The nanobody covered a patch of NIF3 (NGG1p interacting factor, from Gammaproteobacteria) made up of a glycine-rich loop bearing a tryptophan, a hydrophobic strand, a second loop offering backbone groups and an aspartate, and a helix carrying a glutamate. Every structure and binding effect described here came from computation, and none was measured.

Target sequence: MSQIMFVETFRIKVYVIEECVEKVLNAVQRVTNLKYGNYDGVSWCSHPGVERCTPREGSDTWGGSIGEPFFIGSIQIEFSIPRDKELLSKVVEMIFESHPWDEPVISIFESVETRKNGVI

Starting nanobody: QVQLVESGGGLVQVGGSLRLSCVVSGSISGFPVVGWYRQAPGKRREMVADIYSRRKIEYAGSVKGRFTISRDNAKKTSYLQMNNVKPEDTGVYYCRLLLVYEYWGQGTQVTVSS

Folding the sequences together gives this model.
């Protein structure tokens, strides 16, 4: 008999330029399989979006511009890992290592997700 | 209008050096990804080097240790220093700039002769 279970996870969101999506996902998979049932490597990726910011004093912008907003295209990656803080730390480290930005935007949510029985 | 103009290409002997420049004009700011790509005869365009951020620079394996990408943000200029060039480095070199859209120069020919 199958049974729906509720499991505690961290849901992680990362924004990255499209050409680096696979680099980030591959780096994460060096420390976790991204497992969902009989699948591994499980993630969700958006269509391209736009990140916006305005550089201020202390930034080293192209052409020296400060106070002008700029925009860059990116993909939102989402995936889940077990609610394990040691694993989370390793995953975040892999994202920082592989990501094209010095300080990537990473959001971490405590979540509850559904699984069917027979899934670890 | 954003324009990318490469310069510095030409004929260089095997083992020699060449410096490519790309001057970017037009309304563009922020922190674009800046790179150099190349296309050899009969091949697809390939990455040579990309600057993603101050500390994140990527090189193609075939040029690592020989080529250096750099940029002068104030001058809106990127550079590719090509040292110890090989015949395999022959091709058209394109500068690239990435924000929301991807911008390319028209290319500069590099020919490595023996």
């Amino acid at each position: 008999m199958s049974q729906i279970m509720f499991v505690e996870t961290f849901r992680i969101k990362v924004y990255v330029i499209e050409e680096c999506v696979e680099k980030v996902l591959n780096a994460v998979q060096r420390v976790t399989n991204l497992k969902y049932g009989n699948y591994d490597g499980v993630s969700w990726c958006s269509h391209p979006g736009v990140e916006r910011c305005t550089p201020r004093e202390g930034s080293d912008t192209w052409g020296g511009s400060i106070g002008e907003p700029f925009f860059i295209g990116s993909i939102q990656i989402e995936f889940s890992i077990p609610r394990d803080k040691e694993l989370l730390s390793k995953v975040v480290e892999m994202i920082f290592e592989s990501h094209p930005w010095d300080e990537p935007v990473i959001s971490i949510f405590e979540s509850v997700e559904t699984r069917k029985n027979g899934v670890i | 209008q954003v324009q990318l103009v490469e310069s510095g290409g030409g004929l260089v002997q095997v083992g020699g050096s060449l410096r490519l420049s790309c001057v970017v004009s037009g309304s563009i700011s922020g922190f674009p990804v800046v790179g150099w790509y190349r296309q050899a005869p009969g091949k697809r365009r390939e990455m040579v080097a990309d600057i993603y951020s101050r500390r994140k620079i990527e090189y193609a394996g075939s040029v690592k240790g020989r080529f250096t990408i750099s940029r002068d943000n104030a001058k809106k200029t990127s550079y590719l220093q090509m040292n110890n060039v090989k015949p395999e480095d022959t091709g058209v070199y394109y500068c690239r700039l990435l924000l929301v859209y991807e911008y390319w120069g028209q290319g500069t020919q590099v020919t490595v002769s023996s």

Numbering runs sequentially along each chain, and residues belong to the nanobody unless assigned to the target. In the starting model, CDR1 and nearby framework residues surrounded target W62. CDR2 lay against target H99 to D102, while CDR3 reached target E19 and the strand from F70 to I72.

The first round made K56→H + L99→G, and next to the parent, the starting nanobody, the variant was predicted to bind worse. K56 in CDR2 had hydrogen-bonded to the backbone of target F96, H99 and W101, while L99 in CDR3 had rested on target F70 and I72. The variant could not be placed reliably, and either replacement could have been responsible.

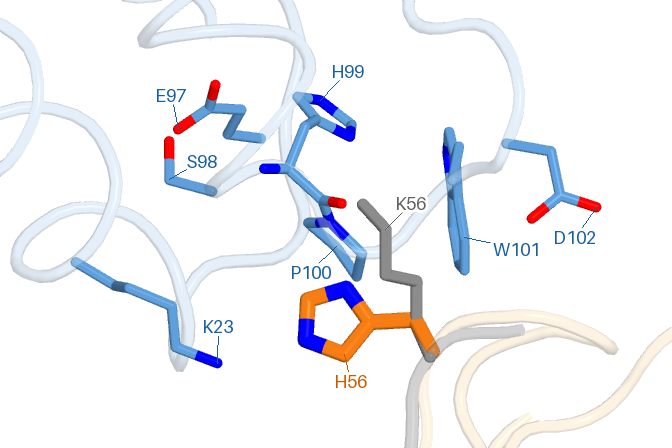
K56→H is shown near target H99, P100 and W101, with the old side chain gray, the new one orange and target residues blue. Here and below, any dashes link polar atoms that lie close in one sampled model; the text counts only contacts that most of the models share.

Versus the parent, I28→M + L98→R bound far worse in the prediction. I28 in CDR1 had leaned on target W62, whereas L98 in CDR3 only grazed target I17, E19 and I72. An arginine might have paired with that glutamate, but no dependable complex emerged to support the idea.

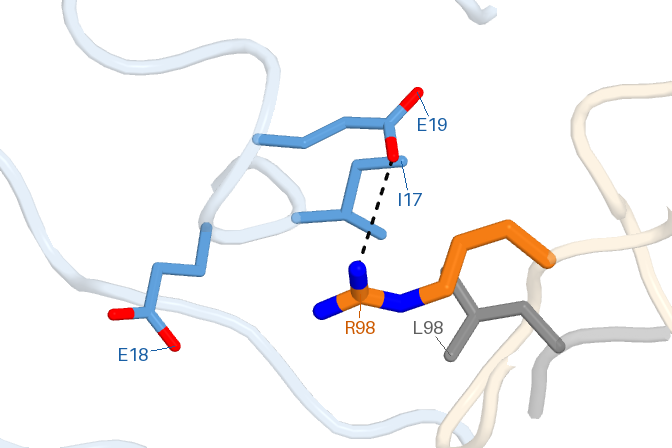
L98→R is shown beside target I17, E18 and E19.

Y52→H + L97→Q was expected to bind far worse relative to the parent. Y52 in CDR2 had covered target I17, C20 and P100 and hydrogen-bonded to target E19, and L97 in CDR3 had touched target W62. Both replacements put more polar groups at largely nonpolar contacts, a plausible cost.

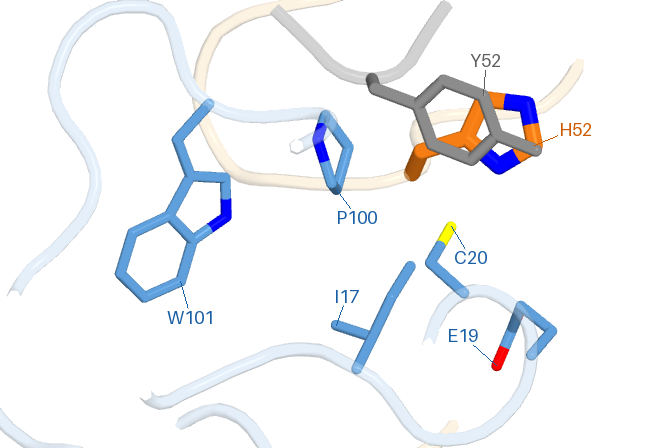
Y52→H is shown among target I17, E19, C20 and P100.

Round four, P32→W + Y52→H, gave far weaker computed binding than the parent. P32 in CDR1 had sat against target W62, where a bulky indole may not have fitted. With histidine again at position 52, though, the proline's own contribution stayed unresolved.

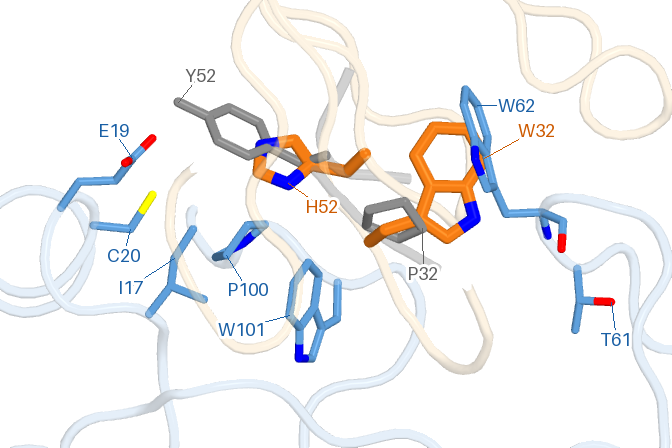
P32→W + Y52→H is overlaid on the parent's pose, near target I17, W62 and P100.

Against the parent, F31→I + S53→N was predicted to bind far worse. F31 in CDR1 had contacted target D60, T61 and F70, and S53 in CDR2 had hydrogen-bonded to target D102 and the backbone of target P100. Losing the flat ring or lengthening the compact serine could each have spoiled the fit.

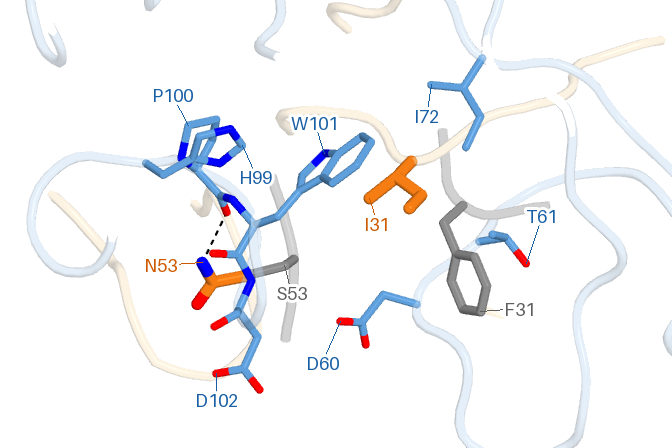
F31→I + S53→N is shown with target D60, T61, P100 and D102.

Relative to the parent, S29→R + S53→R was modelled as a far poorer binder. S29 in CDR1 had only brushed the target around W62 and F70. Arginine at 53 offered a charge complementary to target D102, but may have been too long to preserve serine's close hydrogen bonds.

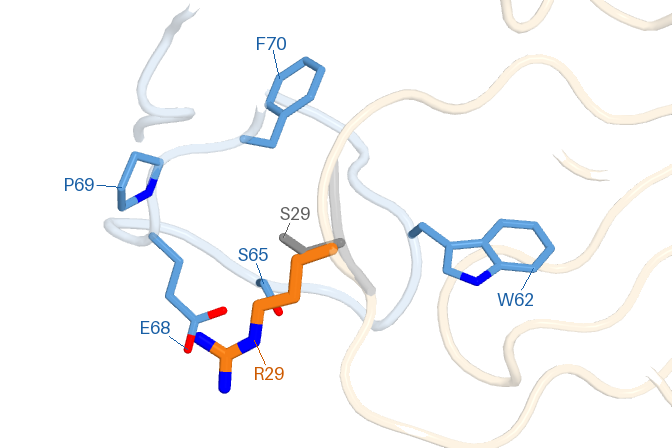
S29→R is overlaid on the parent's pose, beside target W62, E68 and F70.

Next came F31→L + L99→V, whose predicted binding fell far below the parent's. Both original side chains had touched target F70. The replacements stayed hydrophobic, which suggested that shape or reach mattered at one or both sites.

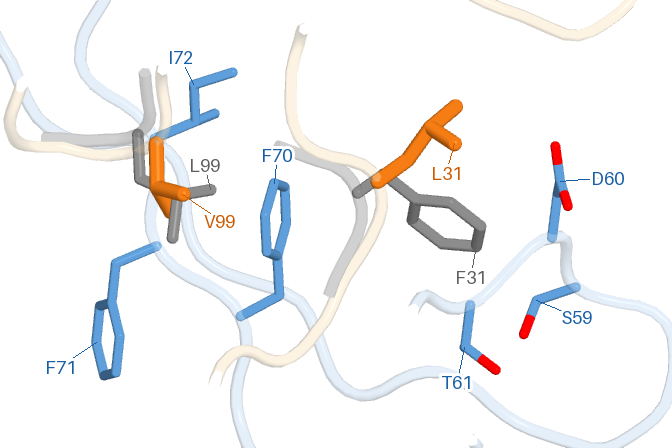
F31→L + L99→V is shown around target T61, F70 and I72.

Versus the parent, R96→Y + L99→I was computed to bind far worse. R96 in CDR3 had formed a salt bridge with target E19, which neutral tyrosine cannot reproduce. That was an obvious suspect, although isoleucine also moved the side-chain branch beside target F70 and I72.

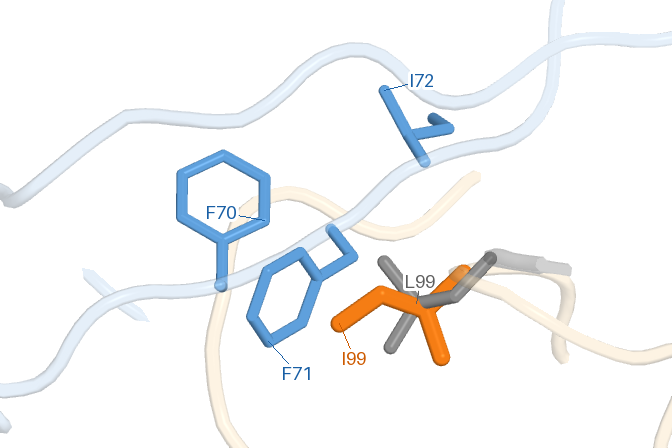
L99→I is overlaid on the parent's pose, against target F70, F71 and I72.

Round nine made F31→Y alone, and the expected binding was far worse than the parent's. The only addition was a hydroxyl on the ring that had lain against target D60, T61 and F70. There may have been no room or partner for it, though the variant's placement was too uncertain to tell.

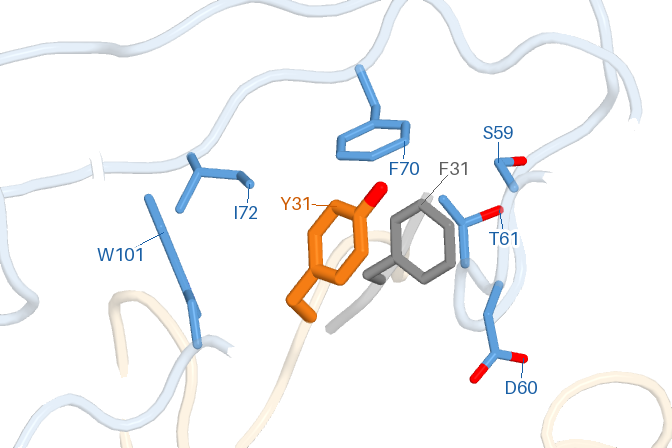
F31→Y is shown near target D60, T61 and F70.

Next to the parent, the Y52→F + R96→Y variant was predicted to bind far worse. It removed both the hydroxyl and the positive charge that had engaged target E19. That may have left the glutamate uncompensated near the nanobody's acidic D50, but the two effects could not be separated.

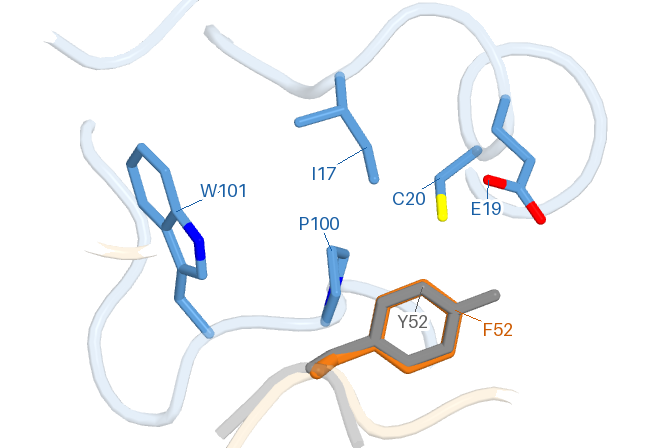
Y52→F is shown beside target I17, E19 and P100.

Versus the parent, I28→V + L99→G bound better in the prediction and became the new parent. Both positions loosened their hold: V28 only grazed target W62, and G99 scarcely reached the target strand. Elsewhere, V100 gained a backbone hydrogen bond with target F71, N73 gained a hydrogen bond to target D60, and F31 exchanged contact with target D60 for P55. The Y52 bond to target E19 and the R54 salt bridge to target D60 disappeared. Smaller side chains perhaps let the loops settle differently, but neither replacement could be credited alone.

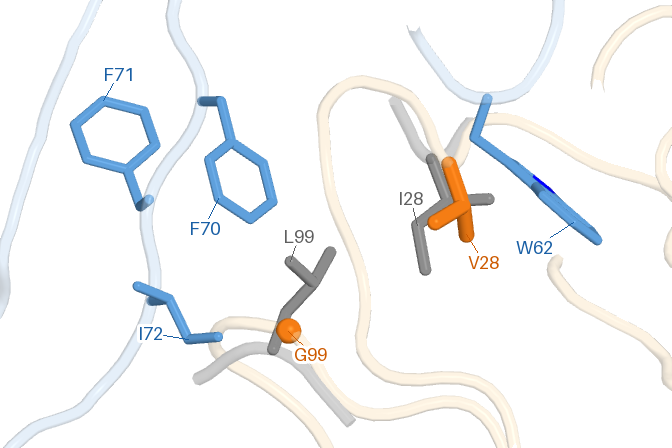
I28→V + L99→G is shown with target W62, F70, F71 and I72.

Relative to this new parent, P32→F + Y52→S was expected to bind far worse. Serine could hardly span target I17, C20 and P100 as tyrosine had, and phenylalanine put a large ring where proline had met target W62. Either might have disrupted the interface.

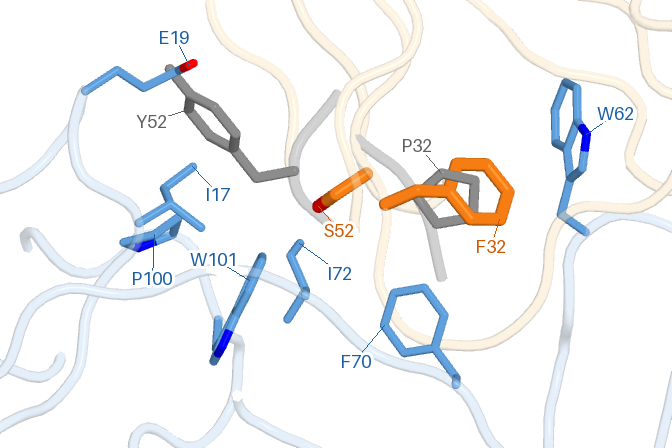
P32→F + Y52→S is overlaid on the parent's pose, near target I17, W62 and P100.

F31→V + V34→L came out far below the parent in computed binding. F31 by now contacted target C53, P55, S59, T61 and F70, a surface probably too broad for valine. The accompanying leucine added bulk where V34 in CDR1 had touched target W62.

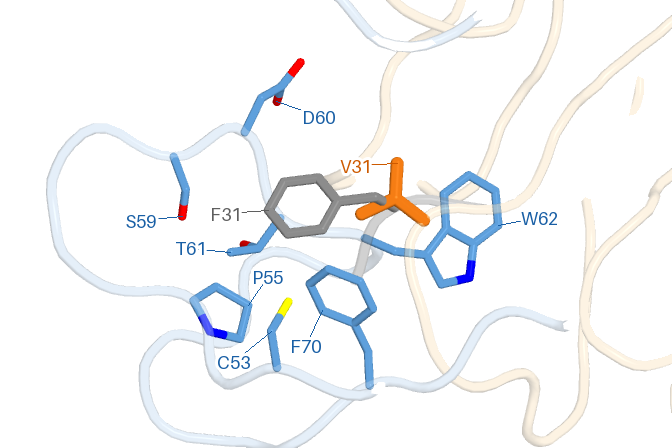
F31→V is shown among target C53, P55, S59, T61 and F70.

Against the parent, G99→M was predicted to bind better and was carried forward. Where glycine had made little contact, methionine lay on target F70 and formed a backbone hydrogen bond with target G73. V28 regained target W62 and V100 regained target I72, although L97 slipped off target W62 and V100 lost its backbone bond to target F71. A flexible, unbranched hydrophobic chain seemed to suit this strand.

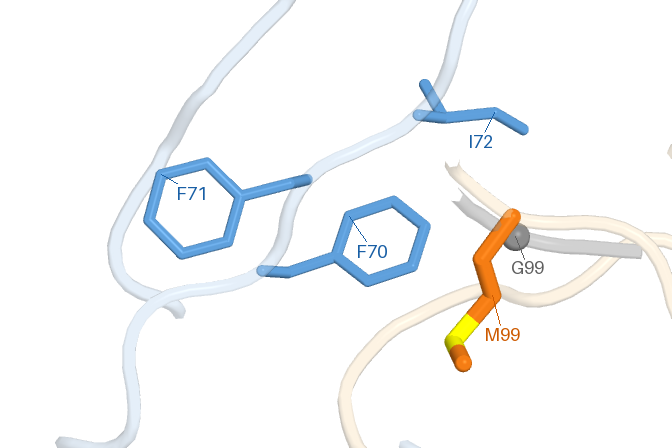
G99→M is shown against target F70, F71 and I72.

Relative to that parent, L98→A was modelled as binding far worse. L98 had made only glancing contact with target I17, E19 and I72, so the contacts did not explain the loss. It may have supported the conformation of CDR3.

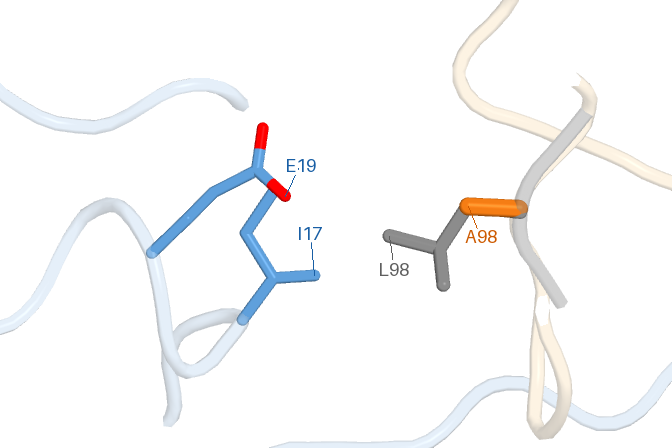
L98→A is overlaid on the parent's pose, beside target I17 and E19.

Next to the parent, the Y52→Q variant had far weaker predicted binding. In this parent, Y52 covered target I17, C20 and P100 without a hydrogen bond to target E19. The single replacement therefore pointed to the ring's packing as what glutamine failed to supply.

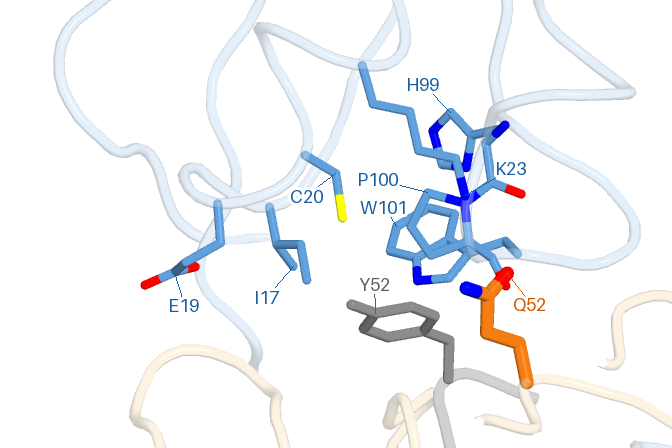
Y52→Q is shown among target I17, E19, C20 and P100.

Versus the parent, S29→N + R55→N was computed to bind better, and both replacements were kept. N29 retained serine's hydrogen bond to the backbone of target P69 and added contact with target F70. In CDR2, N55 touched target D102 as arginine had, and both it and R54 now bonded to that aspartate through their backbones. S53 also settled against target W101, whose backbone gained a bond from K56. Either asparagine, or both, could have driven the improvement.

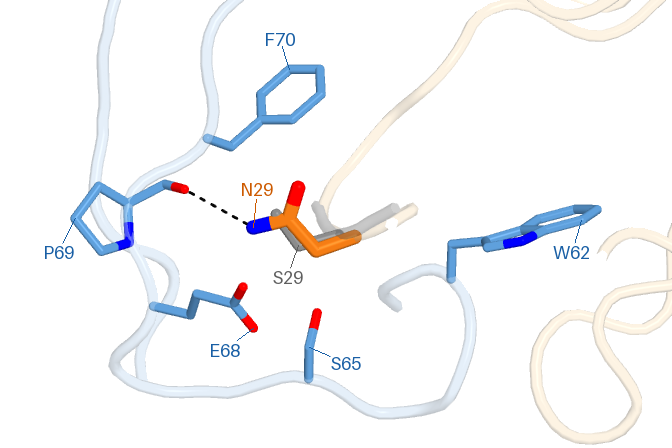
S29→N is shown beside target W62, P69 and F70.

K56→H, now on its own, was expected to bind far worse than the updated parent. Histidine kept the hydrogen bonds to the backbone of target H99 and W101 but lost the one to target F96, presumably for lack of reach. S53 and R54 each lost a bond to target D102. Extra packing on target W101 and D102, with new bonds from Y52 to target E19 and N55 to target D102, apparently did not compensate.

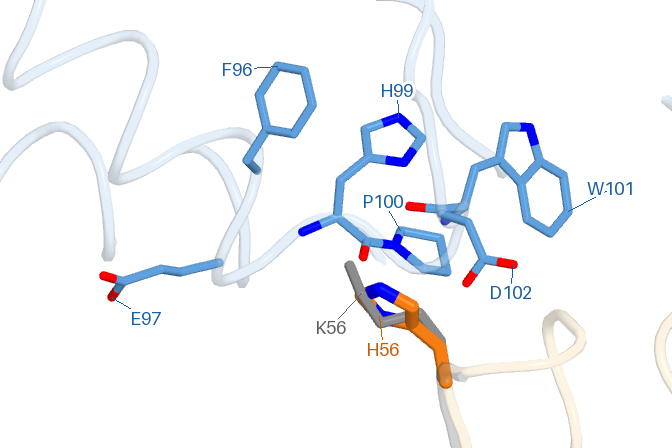
K56→H is shown with target F96, H99, W101 and D102.

The best design came from round seventeen and carried I28→V + S29→N + R55→N + L99→M. It was predicted to bind far better than the starting nanobody, with a confidently modelled interface.

Final nanobody: QVQLVESGGGLVQVGGSLRLSCVVSGSVNGFPVVGWYRQAPGKRREMVADIYSRNKIEYAGSVKGRFTISRDNAKKTSYLQMNNVKPEDTGVYYCRLLMVYEYWGQGTQVTVSS

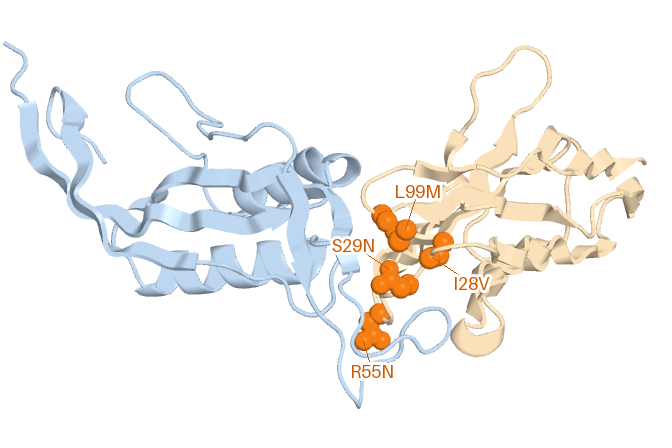
The whole final complex is shown with the target pale blue, the nanobody pale orange and the side chains that differ from the start as orange spheres.

Taken together, the predictions favored a binder that enclosed target W62 with modest hydrophobic side chains (V24, V28, P32, V34 and L97), backed by a G30 backbone bond and framework R71, N73 and K76. Along the target strand they favored methionine at 99 beside V100, with asparagine at 29 reaching target F70. The target loop ending at D102 suited small polar residues at 53 and 55 and a long lysine at 56, although the two asparagines were only tested together. R96 and E58 supplied opposite charges for target E19 and K23.

The clearest things to avoid, each predicted from a single replacement, were a hydroxyl on F31, glutamine in place of the Y52 ring, histidine at 56 and trimming L98 to alanine. Bulky residues at 32 or 53 and loss of the charge at 96 were also disfavored, though only ever alongside another replacement.